Designing a nanobody against peptidase M54

How does a nanobody grip a surface where oily groups sit among charges? This site on peptidase M54, from a Candidatus Bathyarchaeota archaeon, presents a helix bearing a tryptophan amid acidic and basic side chains, with a strand alongside. Covering it displaces water, whose hydrogen bonds then need replacing.

Target sequence: MPSLEVLTINMGFKDDDLLEIMWRALNYFPRGLWDKVNYLGDINMKYDVKVRSKKNIYNAFIFNNLIEKIRKIRKMLQMKDLLLAVTCDPVIAIYHRFRFEVEGISQIASLIHDYVSSDVGIVSLFRVNEETASKIVAHGLGHNQGLRHHMEPIDIMYEGLLKHNVLNEGFCNDCIRKMLSQNQEL

Starting nanobody: QLQLVESGGGLVQPGGSLRLSCEASGFTVSDHRMYWYRQAPGKQRELVAFITKGGNTTYADSVKGRFTISRDNAKNTVYLQMNSLRPEDTAIYYCVTVGHEGRVFRGYWGKGTPVTVSS

Modelled complex:
């Protein structure tokens, strides 16, 4: 009875279209991984920063803060399965990169659309249209199934999914085979 | 009890046409997104088309321009008009909607109607 456990953040009310987008994402996967969506509700969280996108200012989450809060919620609920948190707000990853040409460390900020590990996941649908939204969710869940980015543009795991408006038909055969072999051990 | 019954599948030659029907009971089709999915032997299920509550339609790239999803609210029925059929359209076609009981969202699938495109 596999279900995807879904929590929304700062959305204020249930959005049935969003949950249908989540359900559509499950249909990219072989049957028996996730067959349904279990919606746990919406939570209010404090935003971390403000960011500018074009001419608008948005409240945003810092990825490391958000992921840690979601892990705490998962522990508090005593969950054994993946908990996926979904927001329409921007999620910003901040990391440091050593730059040899200037002999220093620079701070880089990137928008995160999906990050999914074995226990928790975050999906941000900030500025994502409906067609791409289910593919982003499936892309994140592919990471939960141990898939990595690769260079085939027709595959949901293509790293350029958002940058190039690449049309994907689903997971490639190698990705499907990998998912099936991993789940047969459990 | 939510039920979906497909009909209209069959054997057809390449270039031919078929019209699939999906009769719904236990709910009103205009209150739901309605989907057509298909599954070819040895392949995963794939989305073919859907129609929203407001009547907007979306199609997979592989069928754009050849297939048309529509509904007739008076008959509580959804259709898939399939034109210019190709051998790669051979599959079992499923009518699908999403329902929820409490907090669980799941797909309700018909039994499917087989379509074979072969010379």
């Amino acid at each position: 009875m596999p279900s995807l456990e879904v929590l929304t953040i700062n959305m204020g009310f249930k959005d049935d279209d969003l949950l249908e987008i989540m359900w559509r994402a499950l249909n990219y996967f072989p049957r028996g991984l996730w067959d349904k969506v279990n919606y746990l509700g919406d939570i209010n969280m404090k935003y971390d920063v403000k960011v500018r996108s074009k001419k608008n200012i948005y409240n945003a989450f810092i990825f490391n803060n958000l992921i840690e809060k979601i892990r705490k919620i998962r522990k508090m609920l005593q969950m054994k399965d993946l908990l996926l948190a979904v927001t329409c707000d921007p999620v910003i990853a901040i990391y440091h990169r050593f730059r040899f040409e200037v002999e220093g460390i620079s701070q880089i900020a990137s928008l995160i659309h999906d990050y999914v590990s074995s226990d928790v996941g975050i999906v941000s649908l900030f500025r994502v249209n409906e067609e791409t939204a289910s593919k982003i969710v499936a892309h994140g869940l592919g990471h939960n199934q141990g898939l990595r980015h690769h260079m085939e543009p027709i595959d949901i795991m293509y790293e350029g999914l958002l940058k190039h408006n690449v049309l994907n038909e689903g997971f490639c055969n190698d990705c499907i085979r990998k998912m099936l072999s991993q789940n047969q051990e459990l | 009890q939510l039920q979906l019954v497909e009909s209209g599948g069959g054997l057809v030659q390449p270039g031919g046409s078929l019209r699939l029907s999906c009769e719904a009971s236990g709910f009103t089709v205009s209150d739901h997104r309605m989907y057509w999915y298909r599954q070819a032997p040895g392949k995963q299920r794939e989305l073919v088309a859907f129609i929203t509550k407001g009547g907007n339609t979306t199609y997979a790239d592989s069928v754009k321009g050849r297939f048309t999803i529509s509904r007739d609210n008076a008959k509580n029925t959804v259709y898939l008009q399939m034109n210019s059929l190709r051998p790669e359209d051979t599959a079992i076609y499923y009518c699908v909607t999403v329902g929820h009981e409490g907090r669980v969202f799941r797909g309700y699938w018909g039994k499917g109607t087989p379509v074979t495109v072969s010379s």

All structures here are computed, so every effect on binding is a prediction rather than a measurement. Numbering is sequential along each chain and follows no antibody scheme. Mutations are always in the nanobody, and each mutant is compared with the parent, the best design so far.

1. What do Y35H in CDR1, F50W in CDR2 and V104Y in CDR3 do together? Prediction: They strengthen binding. H35 keeps the hydrogen bond to target E20 but loses contact with target R24, which W50 touches as phenylalanine does. Y104 reaches beyond target K36 to S3 and N38, and binder H100 and R103 gain hydrogen bonds. The wider contact may help, though no mutation is tested alone. This mutant becomes the parent.

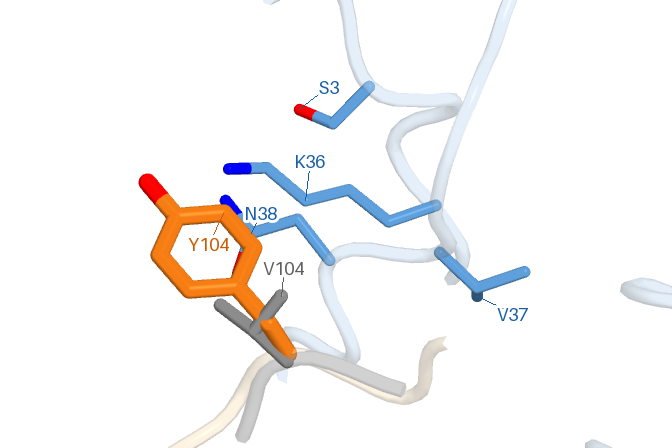
V104Y, with the old side chain gray, the new one orange, and target S3, K36, V37 and N38 blue. The close-ups each come from a single predicted structure, whose polar contacts are dashed; the text follows the consensus of the predictions, so the two can differ.

2. What if H35Y and Y104V reverse two of those changes, while R106I joins in CDR3? Prediction: Binding strengthens. Y35 lies against target W23 and R24 and hydrogen-bonds to E20 and R24. V104 gives up the extra reach. Where R106 only grazes target W23 and K36, I106 rests against target M1 and K36, plausibly suiting the lysine better than another positive charge. All three carry forward, along with W50.

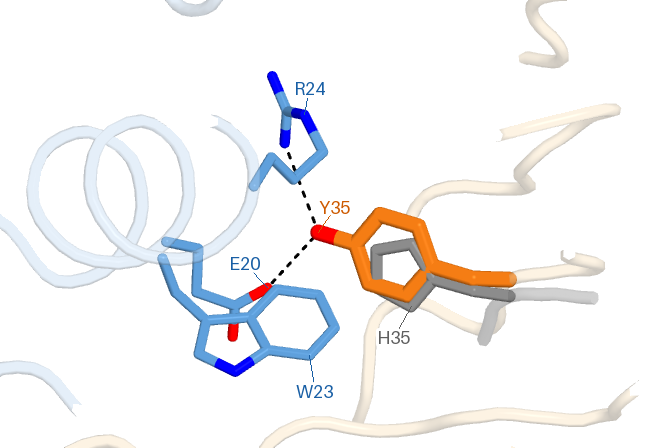
H35Y beside target E20, W23 and R24.

3. Does adding a hydroxyl in CDR3, through F105Y, matter? Prediction: It strengthens binding. The ring loses contact with target K14 and E20 but keeps D16, L19 and the backbone bond to target V37. It gains a hydrogen bond to target D16, the likely benefit, since tyrosine can serve both an oily neighbor and a carboxylate. Y105 joins the parent.

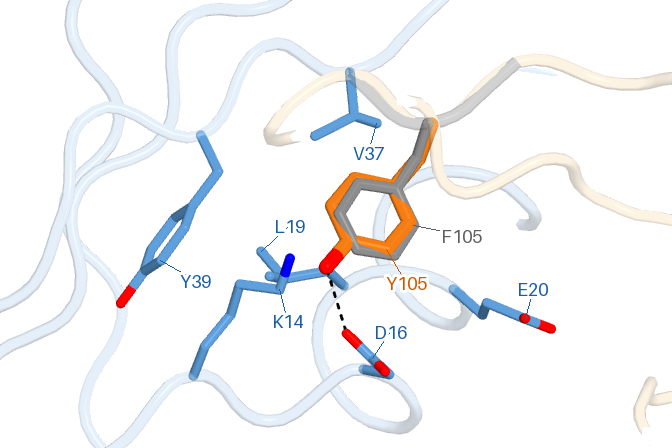
F105Y among target D16, L19 and V37.

4. How does CDR3 respond to V96Y, R103T and Y105P? Prediction: Binding weakens sharply, with no reliable model of the complex. In the parent, V96 touches target W23, while R103 and Y105 make backbone bonds to target Y39 and V37. Proline lacks an amide hydrogen and may break that pairing, although the other mutations could contribute.

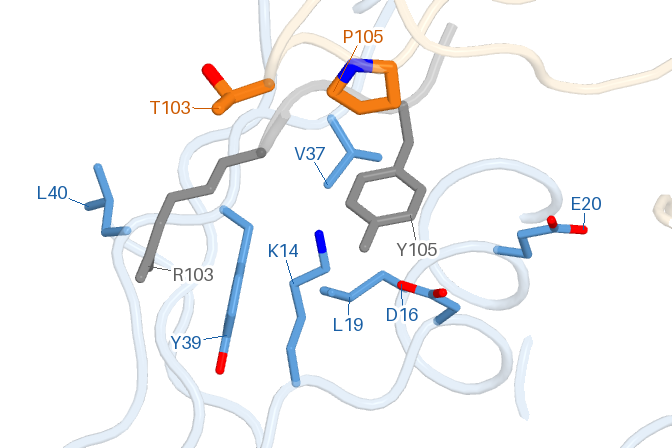
Y105P and R103T, laid onto the parent's pose, near target D16, V37 and Y39.

5. What about R33G, Y35N and Y105W? Prediction: They greatly weaken binding, and the nanobody's placement is uncertain. Glycine cannot make R33's salt bridges from CDR1 to target D17 and E130, asparagine lacks the ring that covers target W23, and tryptophan has no hydroxyl for target D16. Any of these could matter.

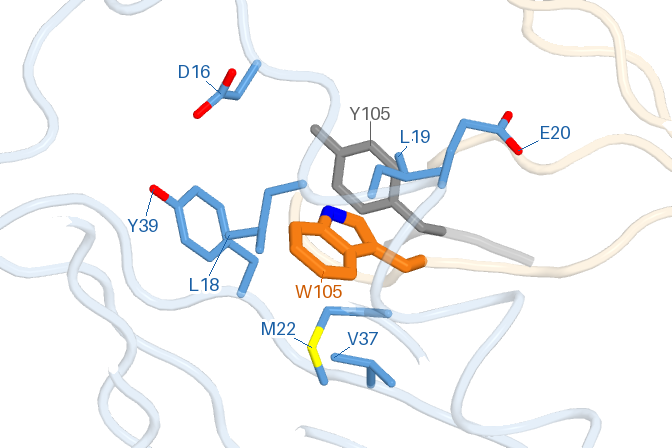
Y105W near target D16, L19 and V37.

6. R103 bonds to the target through its backbone, so what does R103G do? Prediction: It weakens binding severely. The bond to target Y39 survives, but side-chain packing there disappears. Binder Y35, Y37 and G102 also lose hydrogen bonds to target R24, N27 and K14, respectively, despite new framework bonds elsewhere. Glycine may leave the loop too flexible.

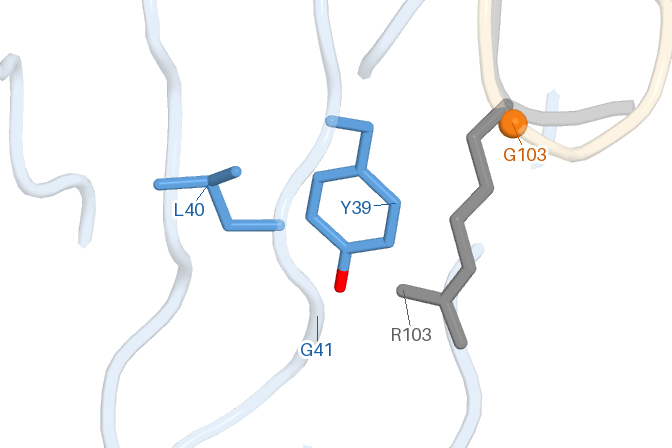
R103G beside target Y39, L40 and G41.

7. Where do Y35G, H100Y and V104I lead? Prediction: Binding is much weaker, and no dependable pose emerges. Glycine removes the ring that meets target W23 and R24, a plausible cost. The other mutations alter residues that touch target D16, E20 and K36 in the parent, so the cause stays unresolved.

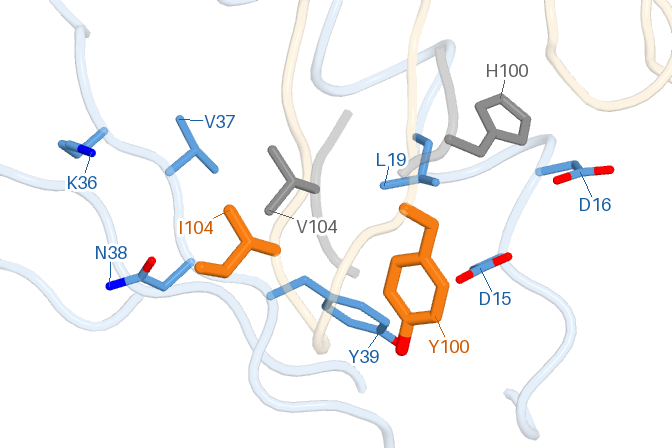
H100Y and V104I near target D16, K36 and N38.

8. With acidic target residues nearby, how does H100R in CDR3 fare? Prediction: It weakens binding. Histidine fits against target D16 and E20 and hydrogen-bonds to E20. Arginine loses these contacts and ends up near the positive target K14, which loses its bond to binder G102. The longer side chain seems to fit less well.

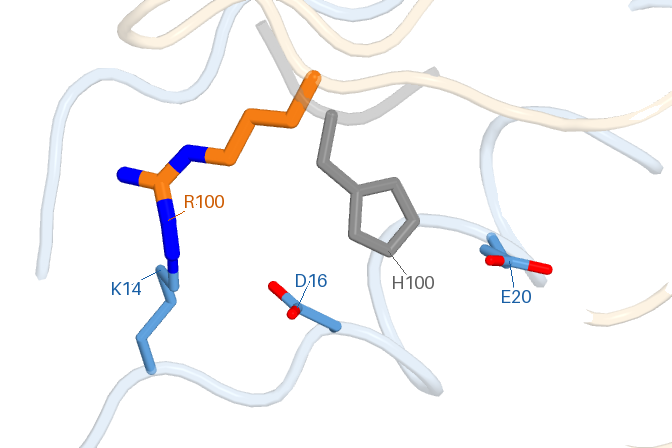
H100R with target K14, D16 and E20.

9. What follows from Y35W, Y59H and G107P? Prediction: Binding weakens greatly, leaving no trustworthy pose. Tryptophan replaces a tyrosine that hydrogen-bonds to target E20 and R24. In the parent, Y59 in CDR2 only brushes target E131, and G107 in CDR3 skims target W23. Lost bonds or a backbone constrained by proline could be responsible.

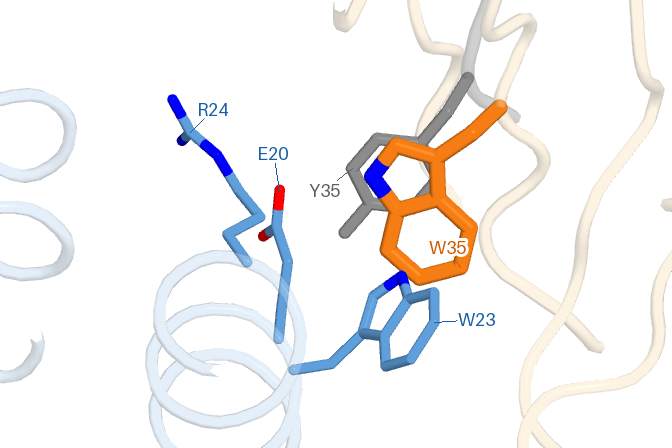
Y35W beside target E20, W23 and R24.

10. How do V98N, Y105F and I106R in CDR3 compare with the parent? Prediction: They weaken binding. N98 trades packing against target E20 for a hydrogen bond and still touches target W23. However, F105 cannot make the hydroxyl bond to target D16, and R106 hardly reaches target K36. The new bond apparently fails to offset the losses.

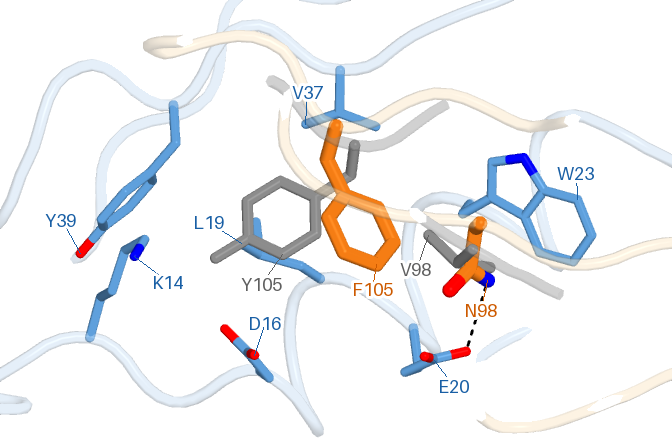
Y105F and V98N among target D16, E20 and W23.

11. What happens when V96L accompanies two new charges, Y105R and G107D? Prediction: Binding is far weaker, and the complex cannot be placed reliably. Arginine replaces a ring that covers target L19, while leucine and aspartate add bulk near target W23. Crowding and buried charge are both possible causes.

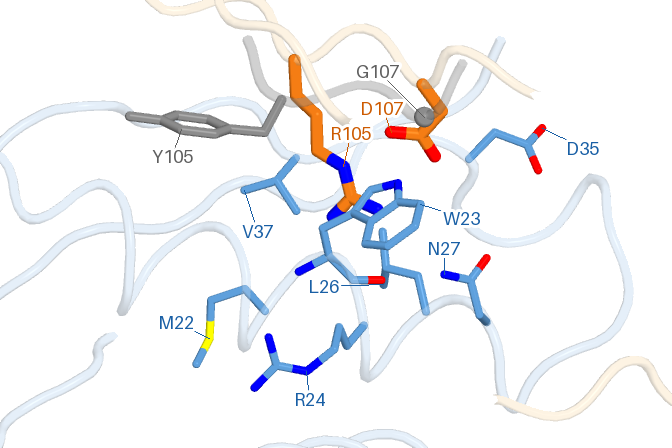
Y105R and G107D, laid onto the parent's pose, near target W23, N27 and V37.

12. And Y59V, G102A and Y105K? Prediction: These weaken binding markedly, with no settled pose. Lysine could in principle pair with target D16, but offers target L19 no ring. Alanine may restrict the CDR3 backbone where G102 bonds to target K14. Position 59 has little contact to lose, though its effect is not separated.

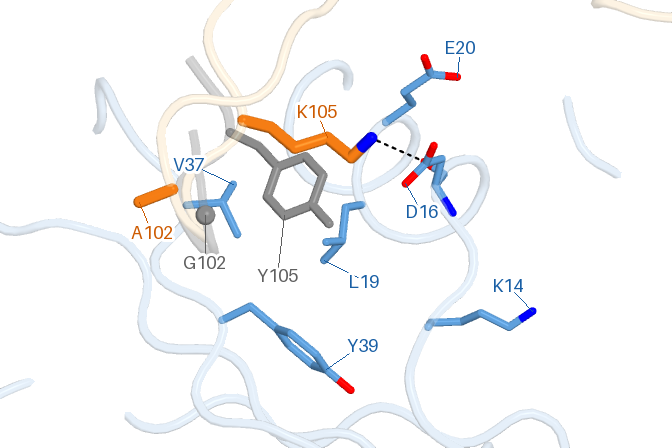
Y105K and G102A near target K14, D16 and L19.

13. What comes of W50F, H100R and Y105I? Prediction: Binding weakens substantially. F50 meets target R24, and R100 now forms a salt bridge with target D16 in place of histidine's bond to E20. I105 keeps target L19 and V37 but loses D16, and binder G102 releases target K14. A new salt bridge evidently need not improve the whole interface.

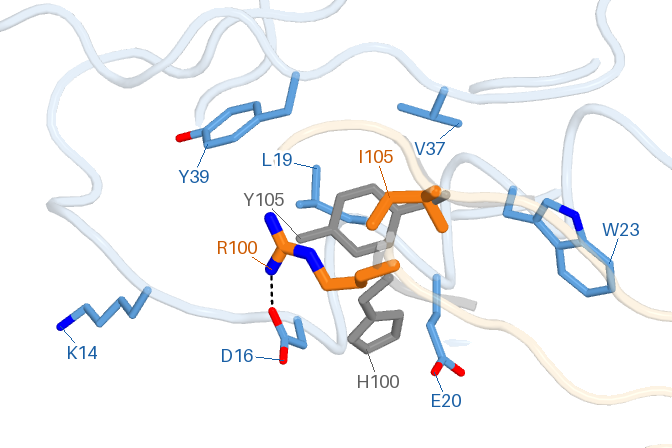
Y105I and H100R among target D16, L19 and E20.

14. G107 scarcely contacts the target, so what does G107Q alone do? Prediction: It drastically weakens binding, and no credible pose remains. The parent's contacts do not explain this. There may be no room for a side chain beside target W23, or the loop may need glycine's backbone angles. Either would fit the proline and aspartate mutants too.

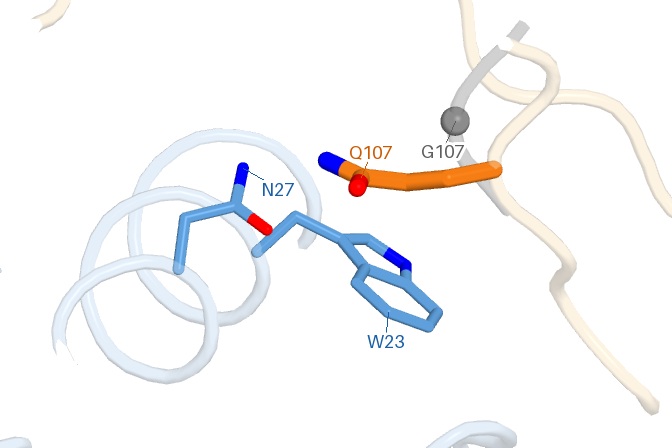
G107Q beside target W23 and N27.

15. How do G102Y, R103E and I106L play out? Prediction: They weaken binding heavily. E103 keeps its hold on target Y39 and adds a salt bridge to target K14, while L106 still meets target K36. But Y102 makes no stable contact, forfeiting the backbone bond to K14, and binder Y35 loses its bond to target R24. Replacing the glycine may distort the loop.

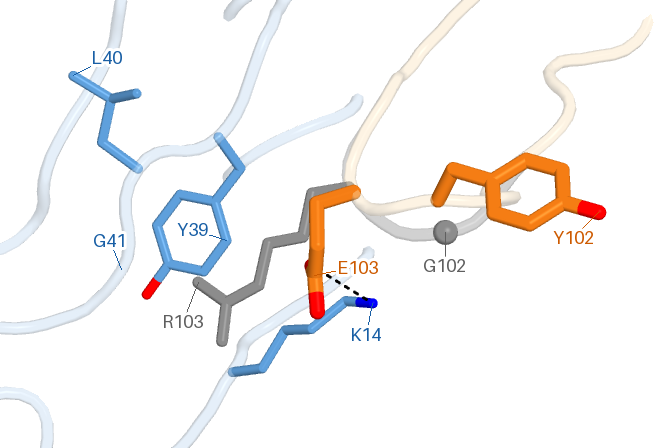
R103E and G102Y near target K14 and Y39.

16. What do the hydrophobic mutations R103L, Y105V and I106W bring? Prediction: Binding weakens. The backbone bonds to target Y39 and V37 persist, L103 lies against target K14 and Y39, and W106 meets target K36. However, V105 misses target D16, and binder G102 loses its bond to K14. Packing seems an incomplete substitute for these polar contacts.

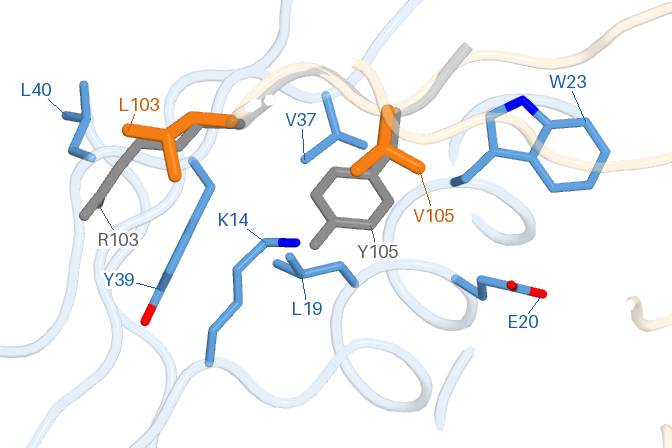
Y105V and R103L near target K14, L19, V37 and Y39.

The best design overall is mutant 3. It differs from the start by F50W, F105Y and R106I, and is predicted to bind far more strongly, through a confidently modeled interface.

Final nanobody: QLQLVESGGGLVQPGGSLRLSCEASGFTVSDHRMYWYRQAPGKQRELVAWITKGGNTTYADSVKGRFTISRDNAKNTVYLQMNSLRPEDTAIYYCVTVGHEGRVYIGYWGKGTPVTVSS

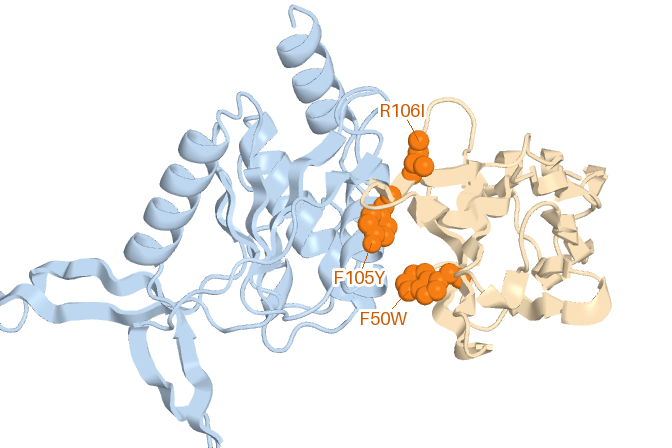
The final complex, with the target pale blue, the nanobody pale orange and side chains that differ from the start as orange spheres.

So what does this target want? Along its helix, the predictions favor binder Y35, Y37, V96, V98 and W109 around target W23, with polar partners alongside: binder Y35 and H100 for target E20, and binder R33 for target D17 and E130. Along its strand, they favor backbone pairing from binder positions 103 and 105, a side chain at 103 that covers target Y39, and tyrosine at 105 to reach target D16. Isoleucine at 106 and tryptophan at 50 are supported only in combinations.

The predictions disfavor replacing binder G107, stripping the side chain from 103, or placing arginine at 100. They also suggest protecting the backbone bond from binder G102 to target K14, which disappears in every weaker mutant that keeps a reliable pose.